Q: What are the two sequences?

A: The target, a nitroreductase family deazaflavin-dependent oxidoreductase from an Acidimicrobiia bacterium, is: MDPELRDALAIRSVVDLTTFGRITGRPHRIEIWFAFHESTLFMLSGGGTHSDWVKNIIADPAVILHVDDLEVAANARLIRAIDEADLARHLVFEKYNPGYAGDLTEWRMRSVPIAVEPAM

The starting minibinder, 73 residues long, is: MTAEEFFDLVDAMDDEGYERLKRVYAEALREFFRANPDRVPPGLTLEDYVERVVEKGFPPPYLELLMRALDRL

Here is the predicted structure of the unmutated complex.
């Protein structure tokens, strides 16, 4: 992994993620919470598989990460393994819960976990 | 409604129901940002920011607004 990318991911609160429309191919860019672990970004979808960005990923796993002014090709996937899902939920919760005024308990447990892996 | 009840609703609805839910959320956000215009980032219109928030798939910062709006329906 590019050291500049790794350093940015270690300190940034959010990233932007571009997914591509499943019918039109048009880019769909969102700002999103993530937890960085080793070479993977974990993300949670509160809308589960109803969310447009998750539907786009299911149809086309090729995505773009935007971190500062870096644009990085990546692959996104639904997390199927229970232990990886538990890790993703834990790491996202631990990153954002300390500063959050509300209650993240149900969101953490009920959201669908996604892994995003930079290509290089 | 409680967070548990909200996610039970999300789990049970179809995609058409979810699109209706997004519209309820967008209206709740418009009401909130009209009353709190300083919460809209500089350089964005209220409608631009509402679209960005709705497209996150109900991100935690504003989820309570949606749950309150659903109680009023």
């Amino acid at each position: 992994m590019d050291p500049e990318l790794r350093d940015a991911l270690a300190i940034r609160s959010v990233v932007d993620l571009t997914t591509f429309g499943r019918i039109t191919g048009r880019p769909h860019r969102i700002e999103i919470w993530f937890a960085f672990h080793e070479s993977t970004l974990f993300m949670l979808s509160g809308g589960g598989t109803h969310s447009d960005w998750v539907k786009n990923i299911i149809a086309d796993p090729a995505v773009i990460l935007h971190v500062d002014d870096l644009e990085v090709a990546a692959n996104a996937r639904l997390i199927r393994a229970i232990d990886e899902a538990d890790l993703a939920r834990h790491l996202v919760f631990e990153k954002y819960n300390p500063g959050y005024a509300g209650d993240l308990t149900e969101w953490r447990m009920r959201s669908v976990p996604i892994a995003v892996e930079p290509a290089m | 409604m409680t967070a548990e009840e909200f996610f039970d609703l999300v789990d049970a609805m179809d995609d058409e129901g979810y699109e209706r839910l997004k519209r309820v959320y967008a209206e709740a956000l418009r009401e909130f940002f009209r009353a709190n215009p300083d919460r809209v980032p500089p350089g964005l219109t209220l409608e631009d920011y509402v679209e960005r928030v709705v497209e996150k798939g109900f991100p935690p910062p504003y989820l309570e607004l949606l749950m309150r709006a659903l109680d009023r329906l």

Q: Where is the site?

A: It spans the target's strand residues His28 to Ile32, neighboring Trp33, a stretch from Gly46 to Lys55, and another from Tyr100 to Arg110. Every structure and binding outcome here comes from a prediction model, not from measurement.

Q: Is p.Phe7Pro/p.Asp15Thr/p.Pro61Met predicted to enhance binding?

A: No, it reduces it greatly, leaving no reliable pose. In the binder's first helix, Phe7 lies against the target's Gly46, Glu106, Trp107 and Arg110, and proline may both remove that packing and distort the helix. Thr15 also gives up the charge that pairs with target Lys55, and Met61 replaces a proline touching target Trp33.

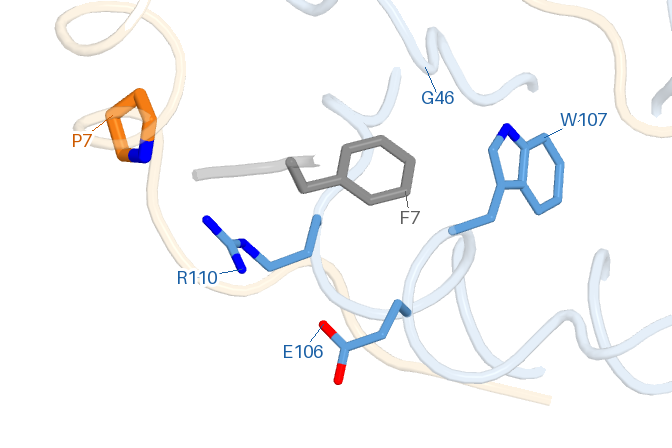
p.Phe7Pro overlaid on the earlier pose near target Trp107 and Arg110, with the old side chain gray, the new orange and target residues blue. The close-ups each come from a single predicted structure, whose polar contacts are dashed; the text counts only contacts that most of the models share.

Q: Tighter or looser predicted binding after p.Tyr18Asn/p.Pro60Met/p.Glu64Met?

A: Much looser, with no dependable placement. The binder's Tyr18 covers target Gly47, His50 and Ser51, while its Pro60 nestles among Trp33, Tyr100, Leu104 and Trp107. Losing either ring could matter; Glu64 has no lasting contact to lose.

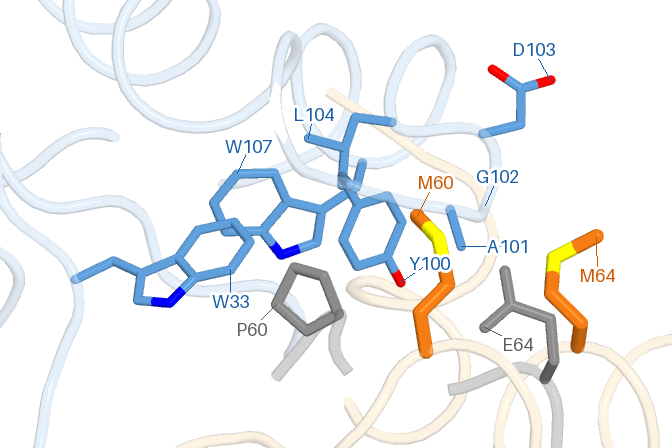
p.Pro60Met/p.Glu64Met overlaid on the earlier pose near target Trp33, Tyr100 and Trp107.

Q: True or false: p.Ala3Gly/p.Glu64Arg is predicted to outperform the working design.

A: False, it underperforms, and its pose is uncertain. The binder's Ala3 touches target Glu106; glycine removes that methyl group and may loosen the helix. Arg64 reverses a charge without a stable partner, so contacts say little about its role.

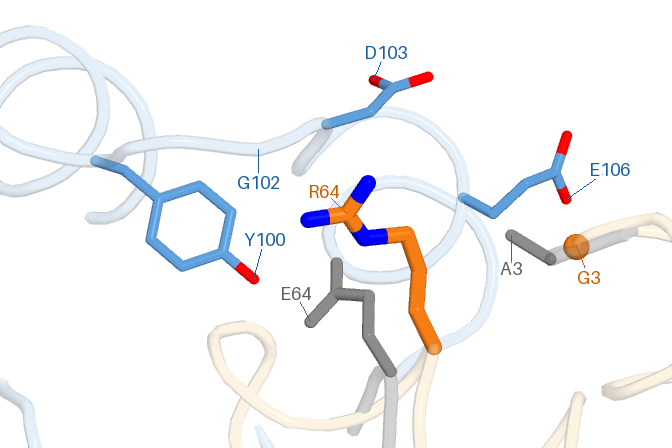
p.Ala3Gly/p.Glu64Arg near target Tyr100 and Glu106.

Q: Determine whether predicted binding rises after p.Phe7Leu/p.Lys22Glu/p.Phe58Met.

A: No, it falls steeply, and no convincing pose emerges. The binder loses its aromatic ring at position 7, and Glu22 would put an acid where lysine pairs with target Asp52. Phe58 only grazes the target, making it a less obvious culprit.

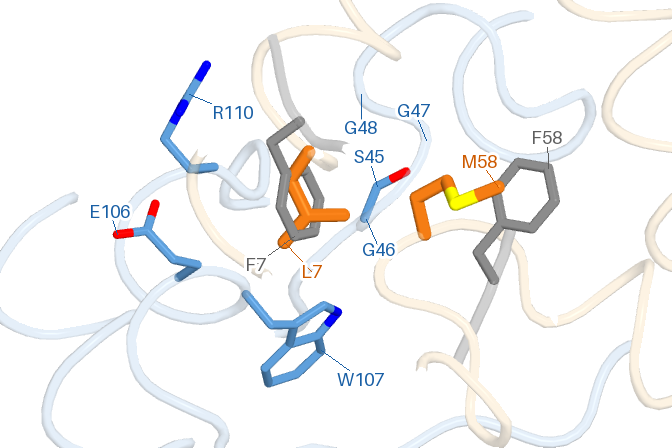
p.Phe7Leu/p.Phe58Met overlaid on the earlier pose near target Gly46, Gly47 and Trp107.

Q: Does p.Val10Glu/p.Asp14His enhance modelled binding?

A: No, it reduces it sharply, with no trustworthy pose. The binder's Val10 rests on target Gly47, which offers a glutamate no countercharge. That may be the trouble, though His14 also replaces a residue skimming target His50.

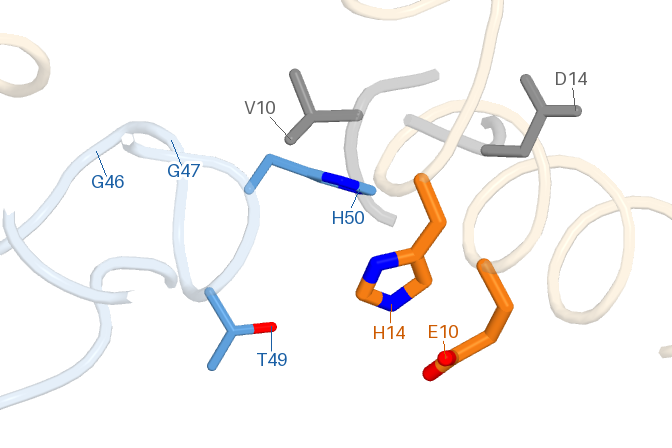
p.Val10Glu/p.Asp14His overlaid on the earlier pose near target Gly47 and His50.

Q: Is binding expected to be tighter or looser after p.Asp14Ser/p.Glu55Asp/p.Pro60Gly?

A: Much tighter, and this becomes the working design. In the binder's loop, Asp55 keeps glutamate's hydrogen bond to target His28 and adds bonds to Ser51 and the backbone of Asp52 and Trp53. The shorter acid seems to fit there despite Asp52's like charge.

Gly60 sheds proline's packing but keeps its backbone bond to target Tyr100, and Ser14 still only brushes His50. Target Glu31 loses its salt bridge with binder Lys56 and gains a hydrogen bond with Tyr49. The loop appears to resettle, and no single change can take the credit.

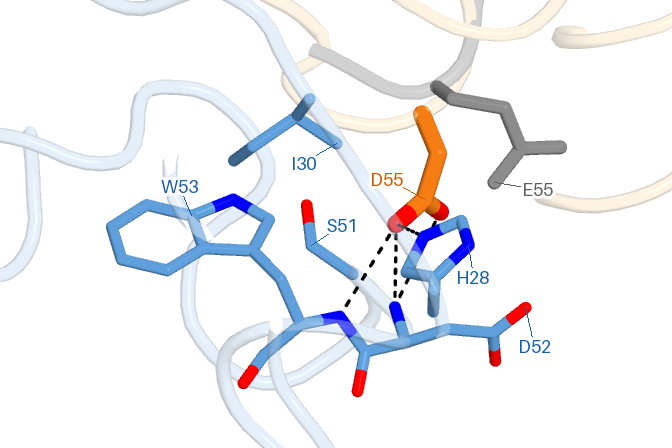
p.Glu55Asp near target His28, Ser51, Asp52 and Trp53.

Q: True or false: p.Lys56Ser/p.Phe58Asn would outperform that design in the predictions.

A: True, and both changes carry forward. The binder's Ser56 keeps lysine's contact with target Ile30 and adds hydrogen bonds to the Glu31 backbone and Trp53. Phe58 had come to lie on target Gly46 and Gly47; Asn58 instead meets Ile32 and Trp33, bonding to the latter's backbone. Small polar side chains plausibly suit this exposed main chain.

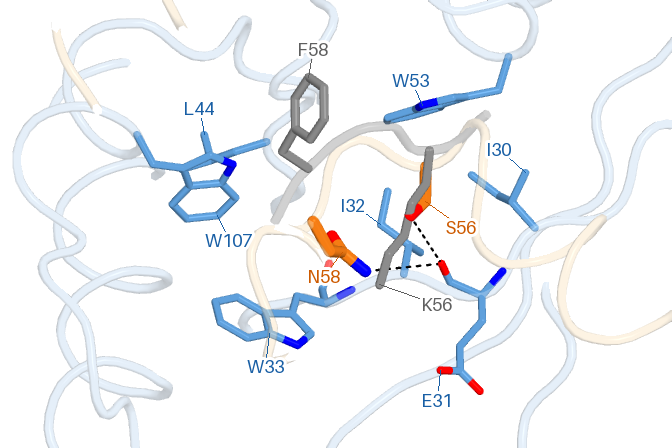
p.Lys56Ser/p.Phe58Asn near target Ile30, Glu31, Ile32 and Trp33.

Q: Determine whether modelled binding rises after p.Ala3Gln/p.Tyr49Gln/p.Leu66Met.

A: No, it stays about flat, so the changes are dropped. The binder's Gln3 reaches the backbone of target Asp103. Gln49 loses tyrosine's hold on target Glu31, which forms a salt bridge with binder Arg52 instead. Position 66 stays off the interface. Gains and losses may cancel.

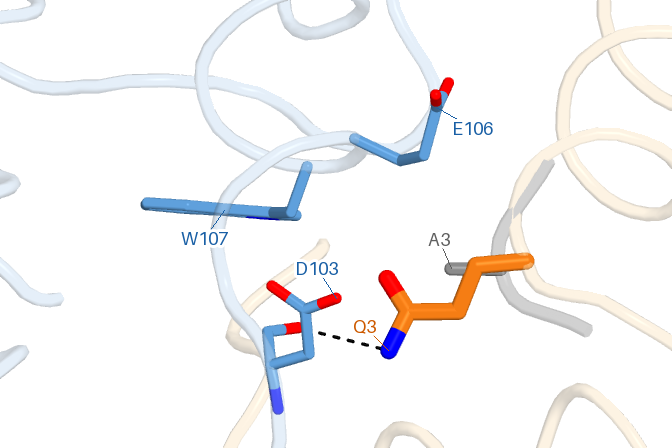
p.Ala3Gln near target Asp103 and Glu106.

Q: Is p.Glu19Gln/p.Tyr25Phe predicted to enhance binding?

A: No, binding is essentially unaltered. Gln19 removes a binder charge close to target Asp52 but makes only faint contact, suggesting the repulsion costs little. Neither ring at binder position 25 engages the target consistently.

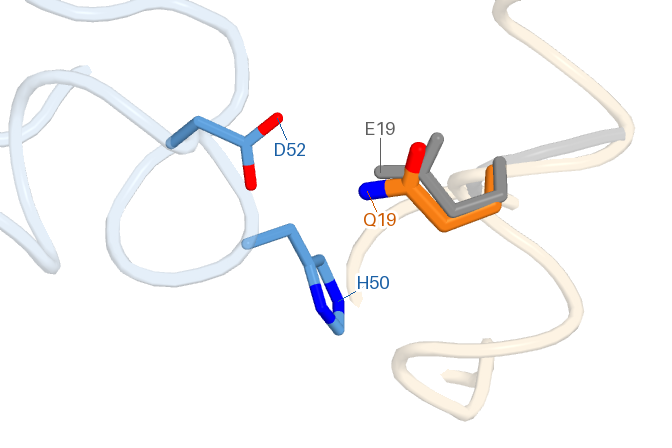
p.Glu19Gln near target His50 and Asp52.

Q: Tighter or looser in the model after p.Asp8Glu/p.Asp55His?

A: Far looser. The binder's His55 still touches target His28 but loses aspartate's hydrogen bonds to His28, Asp52 and Trp53. Glu8 keeps its charge yet loses the salt bridge to target Arg110. At both positions, shape and reach seem to matter.

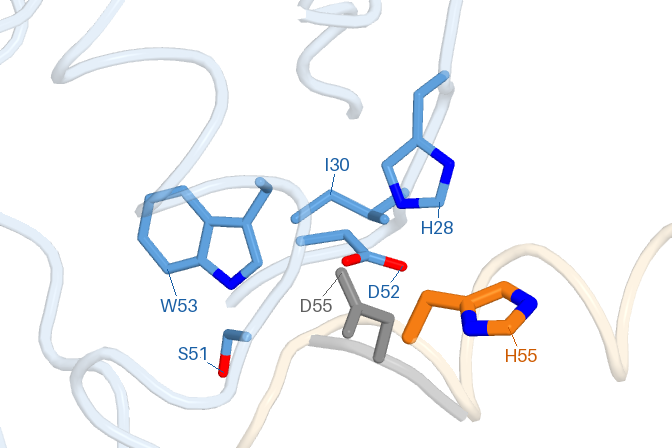
p.Asp55His near target His28, Asp52 and Trp53.

Q: True or false: p.Asp15Ser/p.Asp55Glu/p.Glu64Pro is expected to beat the working design.

A: False, it falls far short, without a reliable pose. The binder's Asp15 bonds to target His50 and pairs with Lys55, a charge pairing serine cannot supply. Glu55 restores the longer acid, which may overshoot aspartate's backbone partners, and Pro64 could disturb the binder's last helix.

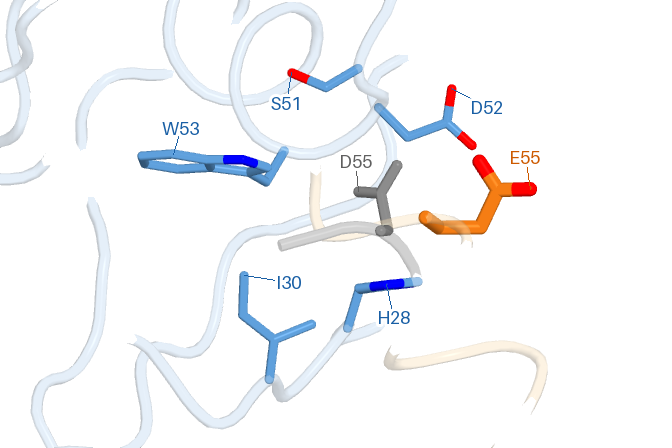
p.Asp55Glu near target His28, Asp52 and Trp53.

Q: Determine whether computed binding rises after p.Tyr18Thr/p.Asn58Trp/p.Pro59Tyr.

A: No, it drops heavily, and the binder finds no settled position. Thr18 removes the ring lying on target Gly47 and His50. The binder's Pro59 now sits among target Trp33, Tyr100, Leu104 and Trp107, so large aromatics there and in place of Asn58 probably crowd the loop.

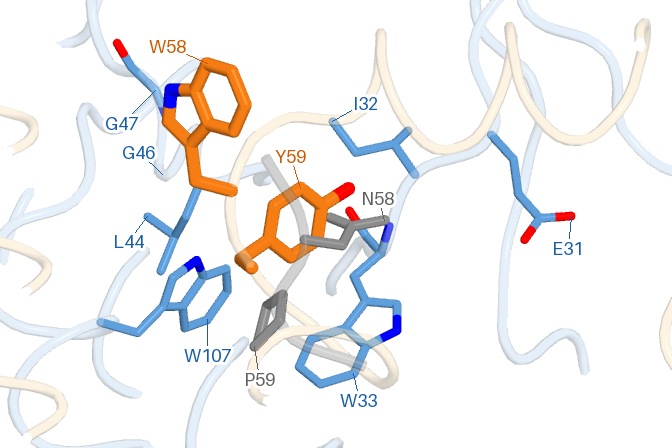
p.Asn58Trp/p.Pro59Tyr overlaid on the earlier pose near target Ile32, Trp33 and Trp107.

Q: Does p.Val10Leu/p.Ala28Gly enhance predicted binding?

A: No, it is much the same. The binder's Leu10 retains the backbone bond to target His50 and adds packing against it, with no evident benefit. Binder position 28 makes no regular contact before or after.

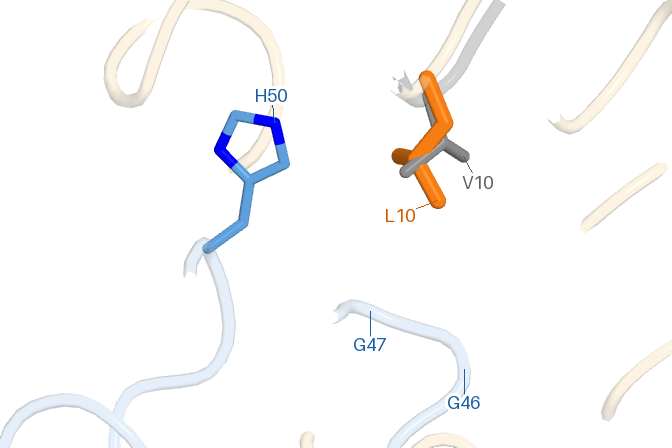
p.Val10Leu near target Gly47 and His50.

Q: Tighter or looser predicted binding after p.Ala3Gln/p.Glu19Gln?

A: Neither, really. The binder's Gln3 again bonds to the target's Asp103 backbone, and Gln19 now replaces repulsion with a hydrogen bond to Asp52. Such bonds may do little more than replace bonds to water.

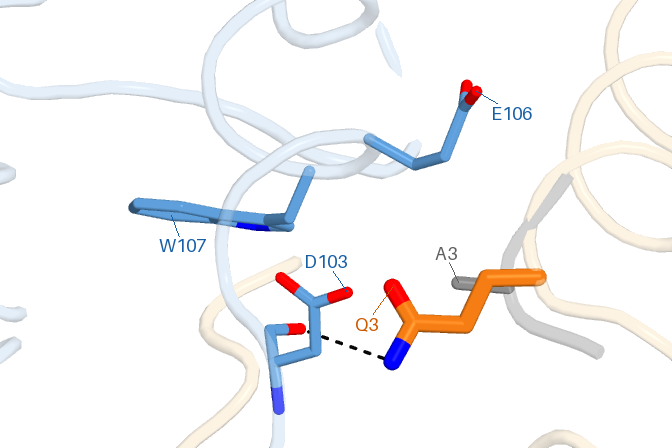
p.Ala3Gln near target Asp103 and Glu106.

Q: True or false: p.Lys22Glu/p.Asp55Lys is predicted to outperform the working design.

A: False, it underperforms badly, with no credible pose. Glu22 would turn the binder's salt bridge with target Asp52 into repulsion. Lys55 might complement Asp52 in charge, but it cannot accept the hydrogen bonds that aspartate's side chain does. Either reversal could be responsible.

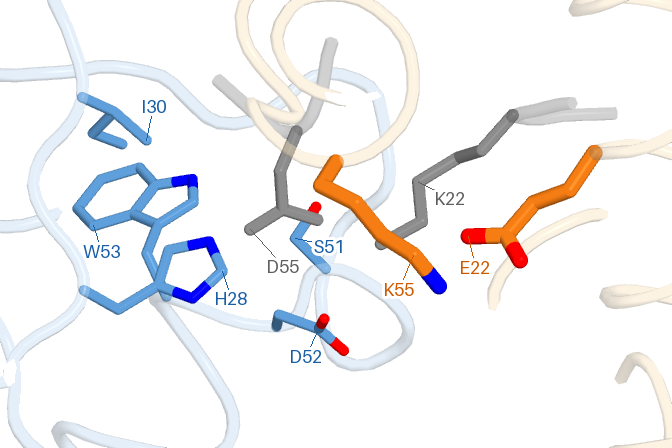
p.Lys22Glu/p.Asp55Lys near target His28, Asp52 and Trp53.

Q: Determine whether expected binding rises after p.Ser14Asp/p.Tyr18Leu.

A: No, it falls a long way, leaving the pose undefined. Asp14 restores a binder residue compatible with the starting pose, so suspicion leans toward Leu18. Like asparagine and threonine, it lacks a flat ring to cover target Gly47 and His50, though none of these changes is tested alone.

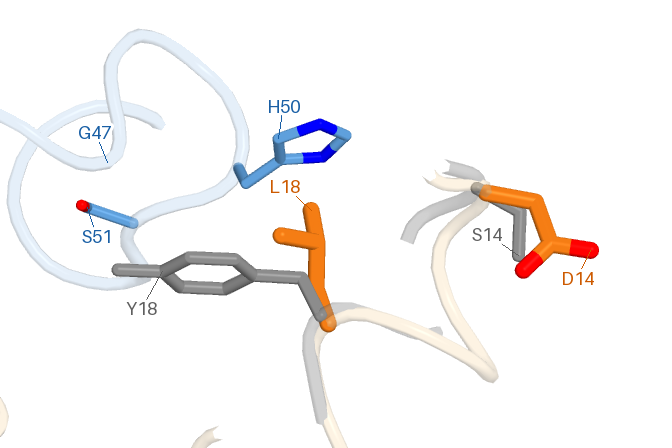
p.Ser14Asp/p.Tyr18Leu overlaid on the earlier pose near target Gly47, His50 and Ser51.

Q: Is p.Asp8Ala/p.Glu64Asp predicted to enhance binding?

A: No, it reduces it. The binder's Ala8 cannot keep the salt bridge to target Arg110, the likelier cause, since Asp64 merely gives up a glancing contact with target Gly102.

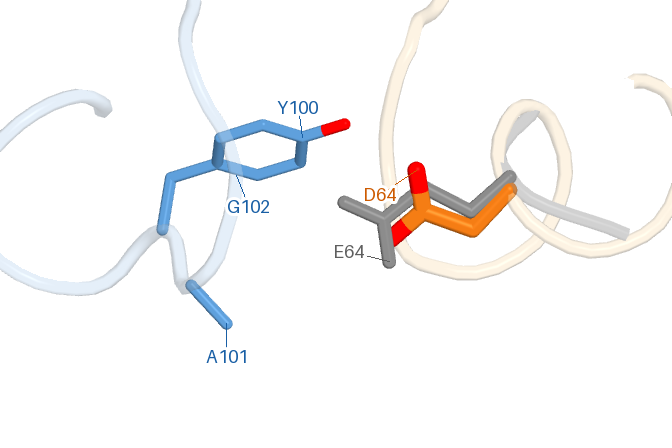
p.Glu64Asp near target Tyr100 and Gly102.

Q: Tighter or looser modelled binding after p.Val10Leu/p.Ser56Phe?

A: Neither to speak of. The binder's Phe56 trades serine's contacts with target Ile30, Glu31 and Trp53 for packing on Gly46 and Gly47 and a backbone bond to Gly47. Leu10 packs on Gly47 and His50, while binder Tyr18 shifts from Gly47 to Ser51. The two arrangements seem comparable.

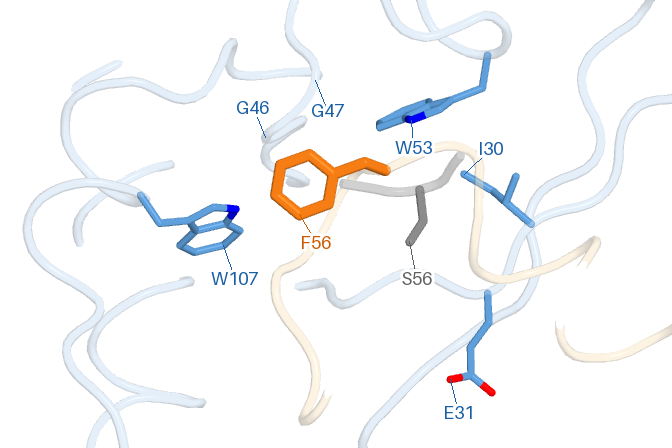
p.Ser56Phe near target Ile30, Gly46, Gly47 and Trp53.

Q: Which design comes out best overall?

A: The one carrying p.Asp14Ser/p.Glu55Asp/p.Lys56Ser/p.Phe58Asn/p.Pro60Gly. It is predicted to bind far better than the start, with a confidently modelled interface.

Its sequence is: MTAEEFFDLVDAMSDEGYERLKRVYAEALREFFRANPDRVPPGLTLEDYVERVVDSGNPGPYLELLMRALDRL

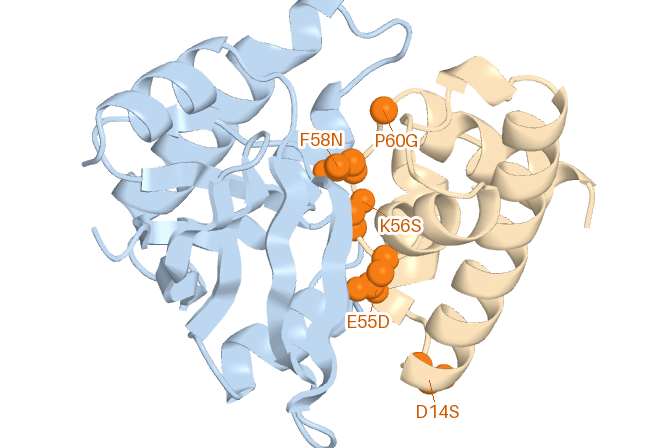
The final complex, with the target pale blue, the binder pale orange and side chains that differ from the start as orange spheres.

Q: What does this target want from a binder?

A: The predictions favor a compact loop that hydrogen-bonds to the target's backbone. Binder Asp55 sits by target His28, Asp52 and Trp53, and Asn58 by Trp33, while Pro59, followed by Gly60, packs among Trp33, Tyr100, Leu104 and Trp107. Position 56 accommodates serine or, alongside Leu10, phenylalanine.

On the binder's helices, they favor aromatic Phe7 against target Trp107 and Arg110, aromatic Tyr18 over Gly47 and His50, and valine or leucine at position 10. Charges should stay matched: binder Asp8 and Asp11 with target Arg110, Asp15 with Lys55, and Lys22 with Asp52.

They disfavor designs that remove those rings, break those charge pairs, put longer side chains at 55, crowd 58 and 59, or add prolines to helices. Extra hydrogen bonds at 3 and 19 bring no predicted gain. Because the changes come in groups, each preference for a single position remains an inference.